The target is a LexA family protein from Bacillaceae.

Target sequence: MGYEIVGPETVSGREVFGLLVKEDSMVGDGIYNGDTVIVVKQREISSSDIAVVAINEDEATLKRVKCEGEICMLMPSNPSLQPSLVPIKDVFIIGKVIQSRRYFE

Starting minibinder sequence: SLEEEYEEAEALGEDRPPVSKKRFRRIIRRLRRAPGRAARRIYRVIKKQGGRIAFRQQHYPLPRSLLSADEYNFAHAIIVASSGNLEPVPLKN

In silico complex, binder last:
Amino acid sequence: MGYEIVGPETVSGREVFGLLVKEDSMVGDGIYNGDTVIVVKQREISSSDIAVVAINEDEATLKRVKCEGEICMLMPSNPSLQPSLVPIKDVFIIGKVIQSRRYFE
Amino acid sequence: SLEEEYEEAEALGEDRPPVSKKRFRRIIRRLRRAPGRAARRIYRVIKKQGGRIAFRQQHYPLPRSLLSADEYNFAHAIIVASSGNLEPVPLKN
Repeated sequence: MGYEIVGPETVSGREVFGLLVKEDSMVGDGIYNGDTVIVVKQREISSSDIAVVAINEDEATLKRVKCEGEICMLMPSNPSLQPSLVPIKDVFIIGKVIQSRRYFE
Repeated sequence: SLEEEYEEAEALGEDRPPVSKKRFRRIIRRLRRAPGRAARRIYRVIKKQGGRIAFRQQHYPLPRSLLSADEYNFAHAIIVASSGNLEPVPLKN
């Protein structure tokens, strides 16, 4: 089994997990299909963070999220994709990306 | 099986699970296919807690005392990555 190794300074007492990216929503930030991201499990997110977010209990995806009032804007980083507006009640922040990894072998 | 528990809850009109039936089945499939001892322990913990209970909460309330930190993190990754967009990667500290 292949593991991703994380050091104690990366974890810093937080709940973390890894995800293999199978989408292109954040290619503008250098996160590509086949990369691994390290995610801190938390609900708090700023508009500059890359969040792991689910909509209506549907499949999770990577987006930046900005919420004002009862509406959230889910923002990809991909010139071929457009932002989405989603009611805040349907947005579930799972965590934030703190690291991405790509191997060239 | 956890699929049977999910279907039984649906049929009996109990509290609705927090995830769709399709997503629930995908999570179970990924757990069965995930490599290694960690995946087996996570599946066993979910089954012991009753699959309906484990997926009724938005927070995925797996007890930390039943899993090592690595196993707990992997369980969260499996639950989060129950989609075609993101797949779990085990972490080692």

All structures and outcomes here come from computational prediction, and none has been measured in an experiment.

Trial 1 makes the binder mutations V80I and L91P. V80, in helix 4, rests against target F17, L19 and I94, while L91, in the C-terminal tail, lies on target V6, V16, F17 and G18. The pair is predicted to impair binding, and the variant cannot be placed reliably. Either change could disturb the hydrophobic packing around target F17, and proline may also distort the tail's backbone.

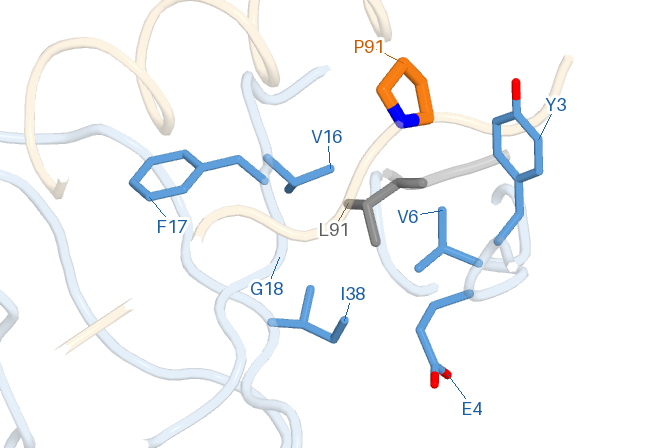
L91P laid onto the earlier pose, with the old side chain gray, the new one orange and target residues, including V6, V16 and F17, blue. In every panel, a dashed line is a polar contact in that particular model; the text goes by what most predictions agree on, which may be fewer bonds.

Trial 2 combines R23Q and A77Q. R23, in helix 2, hydrogen-bonds to the backbone of target E57 and D58, and A77, in helix 4, touches target F17. The variant comes out behind in the prediction, with no dependable pose. Losing a positive charge beside an acidic stretch may hurt, or glutamine may be too large for the alanine's space.

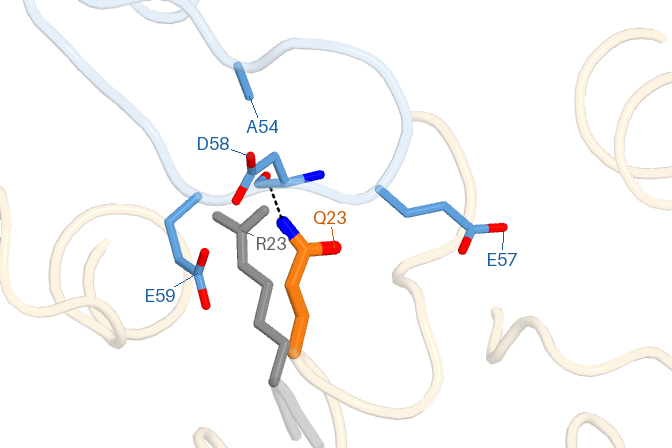
R23Q with target A54, E57, D58 and E59.

Trial 3 introduces Y72D and E87R. Y72, in helix 4, grazes target E15 and K41. E87, in the binder's strand, pairs its backbone with target L20 and lies against target K22. These mutations are computed to be unfavorable, and the complex becomes uncertain. Charge repulsion is plausible at both sites, with aspartate near target E15 and arginine near target K22.

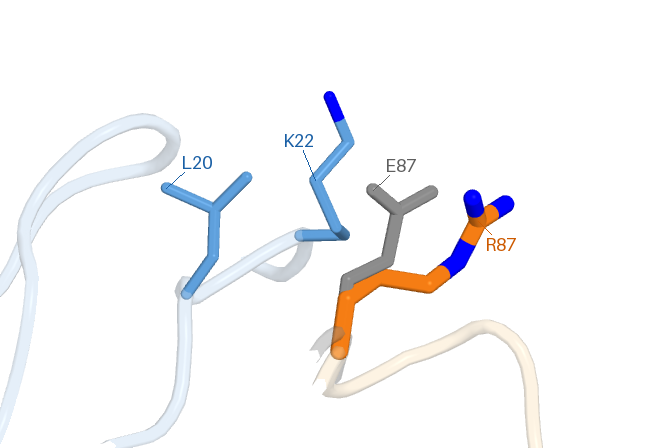
E87R with target L20 and K22.

Trial 4 makes F55L and P90F. The loop residue F55 has no consistent target contact. P90, in the tail, touches target M1 and Y3 and shares a backbone hydrogen bond with target E4. The pair is predicted to improve binding, and both mutations are carried forward. F90 keeps the Y3 contact and the E4 bond but leaves M1, while L55 still has no stable partner. Binder L91 gains target I38, and binder L86 loses target L19 and L62. An aromatic ring may suit target Y3, though neither mutation is tested alone.

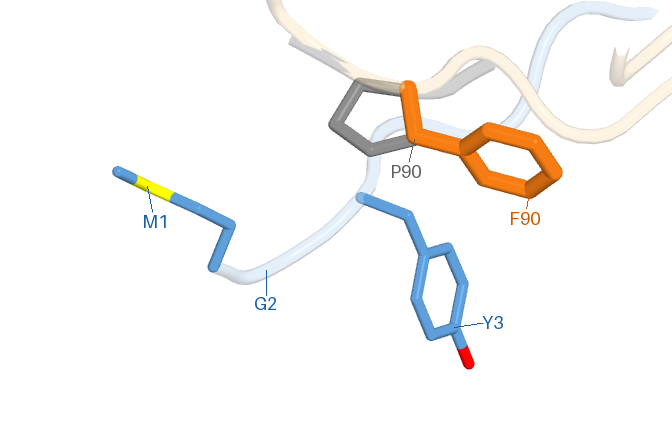
P90F with target M1, G2 and Y3.

Trial 5 adds V19K and K92M to this new best design. V19, in helix 2, makes no lasting contact, whereas K92, in the tail, touches target Y3 and forms backbone hydrogen bonds with target E4 and V6. The variant is predicted to bind more weakly. M92 retains those contacts, and K19 brushes target D58. Binder F74, V89 and F90 even gain contacts with target M1, Y3 and G2, respectively, so the contacts do not explain the loss.

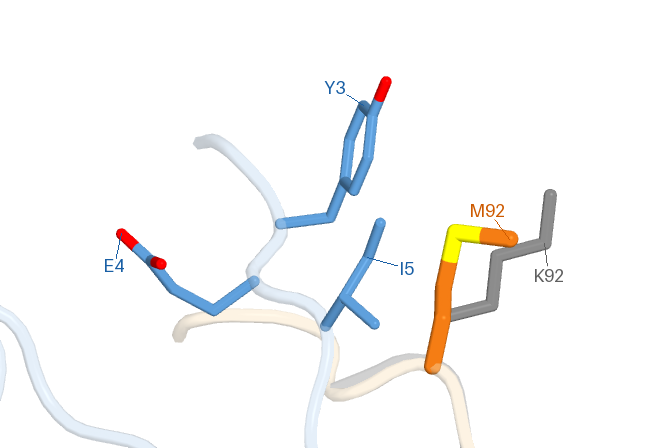
K92M with target Y3, E4 and I5.

Trial 6 pairs R26Q in helix 2 with P88Q in the strand. In the best design so far, R26 only just reaches target E59, and P88 skims target G18 and L19. The mutations are predicted to be very damaging, leaving no trustworthy pose. Such light contacts hardly account for this; the arginine's charge or the proline's rigidity may matter more.

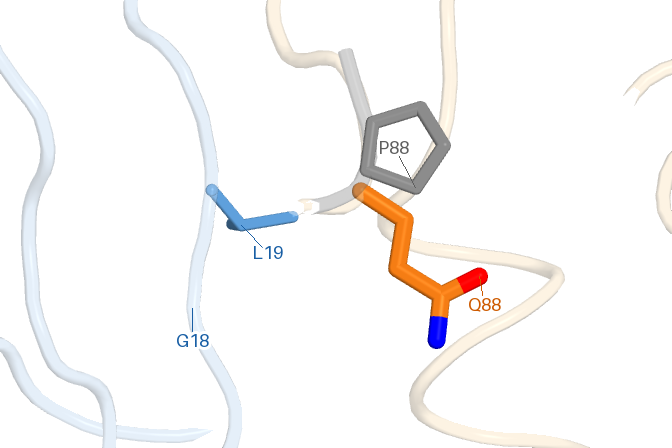
P88Q with target G18 and L19.

Trial 7 makes H76D and E87I. H76, in helix 4, sits against target F17 and K41, and E87 against target L20 and K22. The variant comes out far behind in the prediction, and its placement is unresolved. Aspartate may be a poor neighbor for the ring of target F17, and isoleucine gives up a negative charge beside target K22.

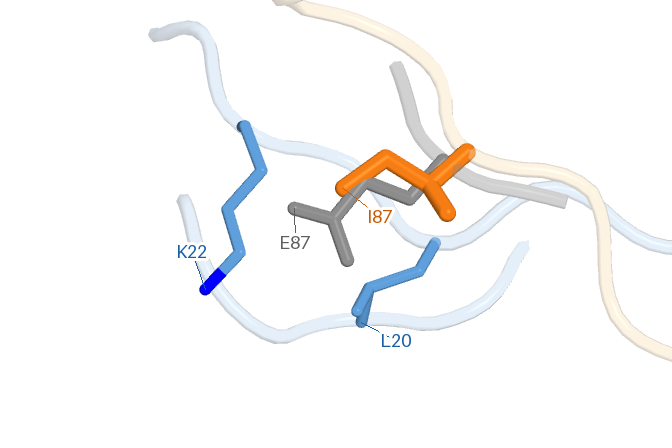
E87I with target L20 and K22.

Trial 8 changes two binder loop residues with P61A and R64Y. P61 lightly touches target K41, and R64 forms a salt bridge with target E15. The pair is computed to be strongly unfavorable, and no reliable complex emerges. Tyrosine cannot replace the salt bridge, which is a likely cause, although removing the proline could also loosen the loop.

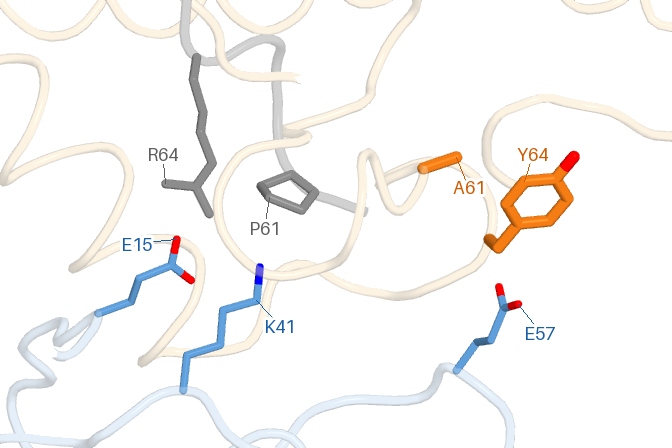
R64Y and P61A laid onto the earlier pose, with target E15, K41 and E57.

Trial 9 combines A34M, at a loop position without a regular target partner, and H76N, where histidine meets target F17 and K41. The mutations are predicted to be tolerated, with binding about unchanged, and are not kept. N76 preserves both contacts and adds a hydrogen bond to K41, while M34 grazes target M1. Binder R23, Q57 and F74 pick up target D58, F92 and M1, respectively. Set beside H76D, this suggests that position 76 accepts a neutral polar side chain more readily than an acidic one, though the accompanying mutations differ.

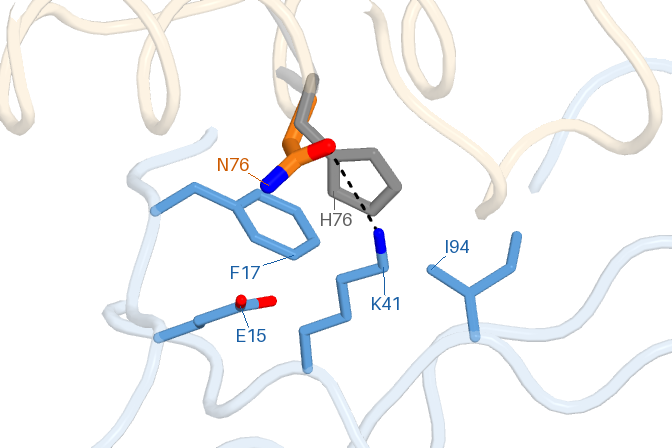
H76N with target E15, F17, K41 and I94.

Trial 10 swaps two tail residues with F90L and L91F. F90 lies on target Y3, and L91 sits among target V6, V16, F17, G18 and I38. The swap is predicted to impair binding severely, and the binder has no clear position. A site that accommodates leucine may be too tight for phenylalanine, and the ring beside target Y3 is lost as well.

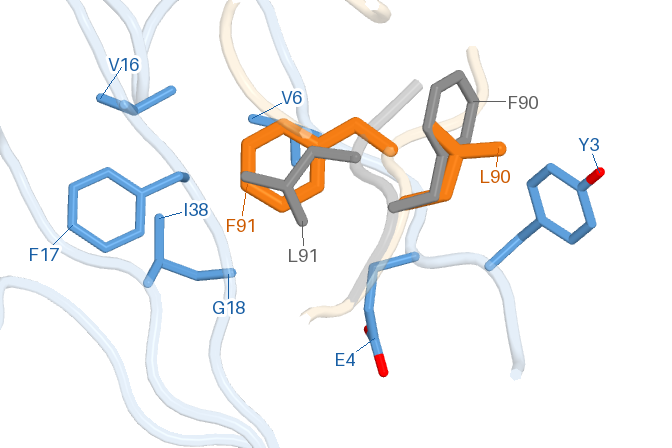
L91F and F90L with target residues including Y3, V6, V16, F17 and I38.

Trial 11 makes F90M and K92E. Both original residues touch target Y3 and hydrogen-bond through their backbones to target E4. The variant is predicted to bind much more weakly, with no credible pose. Glutamate could be repelled by target E4. Both replacements of K92 remove a positive charge, which may matter, but neither is made alone.

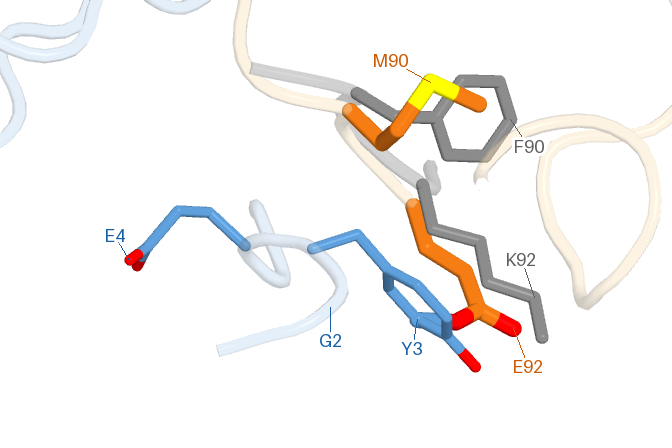
K92E and F90M with target G2, Y3 and E4.

Trial 12 introduces A77V and F90N, at residues that contact target F17 and Y3, respectively. The result is computed to be highly unfavorable, and the interface cannot be modelled with confidence. Like glutamine earlier, valine may crowd target F17, while asparagine offers target Y3 little nonpolar surface.

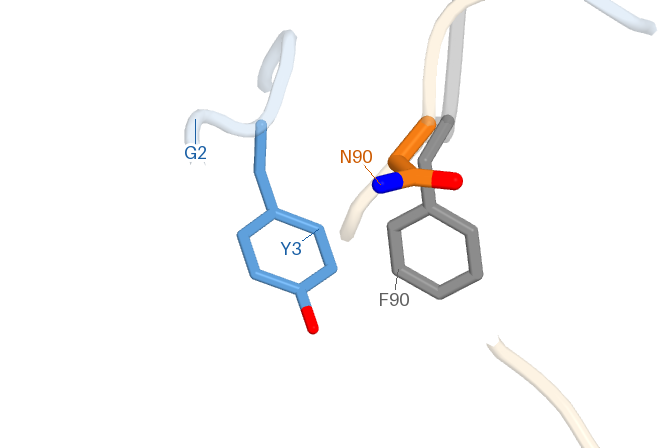
F90N with target G2 and Y3.

Trial 13 combines E87D and F90K, altering the strand residue beside target L20 and K22 and the tail residue on target Y3. The pair is predicted to be severely damaging, and the pose is left in doubt. Aspartate keeps the negative charge, so its shorter reach or poorer fit to a strand may be responsible, as may the loss of the ring at position 90.

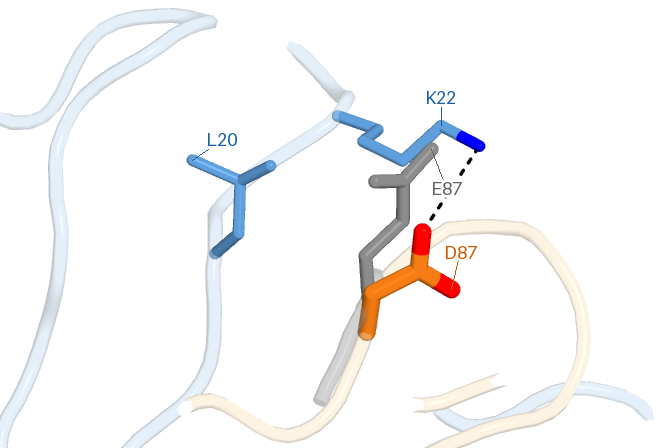
E87D with target L20 and K22.

Trial 14 makes R23Y and N73I. In the best design so far, R23 has only slight contact with target E57 and D58. N73, in helix 4, lies against target V16 and hydrogen-bonds to its backbone. This variant comes out far behind in the prediction, without a well-defined complex. An isoleucine side chain cannot form that bond, which probably contributes, although R23Y also removes a charge near acidic target residues.

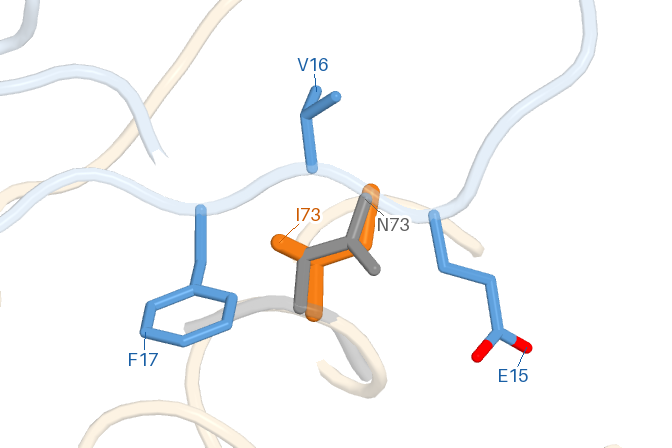
N73I with target E15, V16 and F17.

Trial 15 introduces P17S and A34L, at two binder loop positions that make no consistent contact with the target. They are predicted to improve binding greatly, and both are carried forward. Neither new residue engages the target steadily, but binder L55 now meets target A54, and binder R56 meets target F92. The effect may be indirect, through a change in how the binder folds or presents its loops, and cannot be assigned to either mutation.

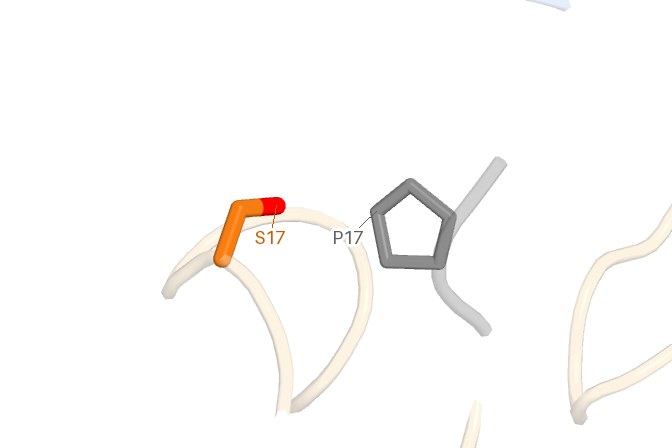
P17S with the old binder laid onto the new pose and no target residue near enough to draw.

Trial 16 makes R33K and F90P. In the best design so far, R33, in helix 2, touches target M1, and F90 touches target M1 and Y3 while bonding to the backbone of target E4. The variant is predicted to bind far more weakly and cannot be positioned reliably. Proline at 90 is compatible with the starting interface, so it need not prevent binding by itself; the two changes may together weaken the hold on the target's N-terminus.

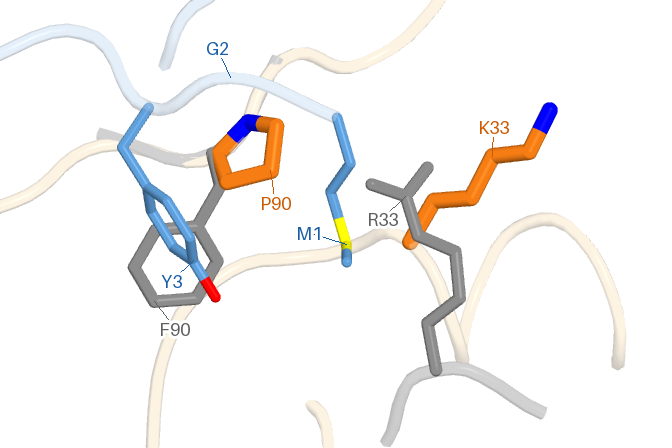
F90P and R33K with target M1, G2 and Y3.

The best design overall comes from trial 15 and carries P17S, A34L, F55L and P90F. It is predicted to bind much more tightly than the starting design, with a confidently modelled interface.

Final sequence: SLEEEYEEAEALGEDRSPVSKKRFRRIIRRLRRLPGRAARRIYRVIKKQGGRIALRQQHYPLPRSLLSADEYNFAHAIIVASSGNLEPVFLKN

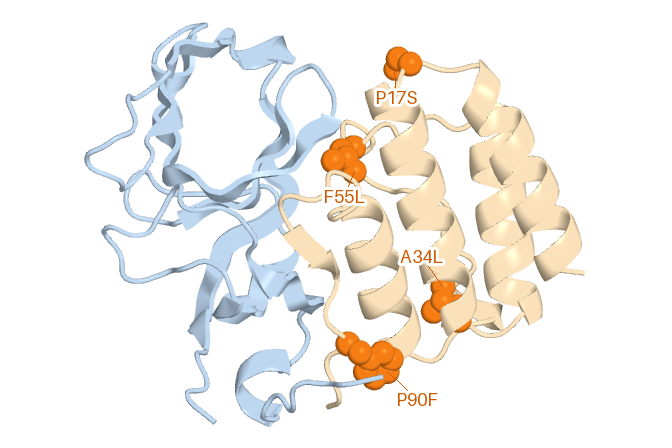
The whole final complex, with the target pale blue, the binder pale orange and the side chains that differ from the start as orange spheres.

Against this target, the predictions favor an extended binder segment that pairs backbone to backbone: binder N85, E87 and V89 with target K22, L20 and G18, and binder F90 and K92 with target E4 and V6. Along it, they favor glutamate at 87 beside target K22, an aromatic ring at 90 beside target Y3, leucine at 91 in the hydrophobic site around target V6 and I38, and lysine at 92.

In helix 4, the favored arrangement covers target F17 with a small residue at 77, valine at 80 and histidine or asparagine at 76, while binder N73 bonds to the backbone of target V16. Binder R64 supplies a positive charge for target E15, and binder R33, L55 and R56 extend the interface to target M1, A54 and F92. Loop positions away from the interface also appear to matter.

The predictions argue against larger side chains at binder positions 77 and 91, proline at 91, charges that match those of nearby target residues, and removal of the polar contacts at 64 and 73. Since every trial changes two residues, each single-position preference remains an inference.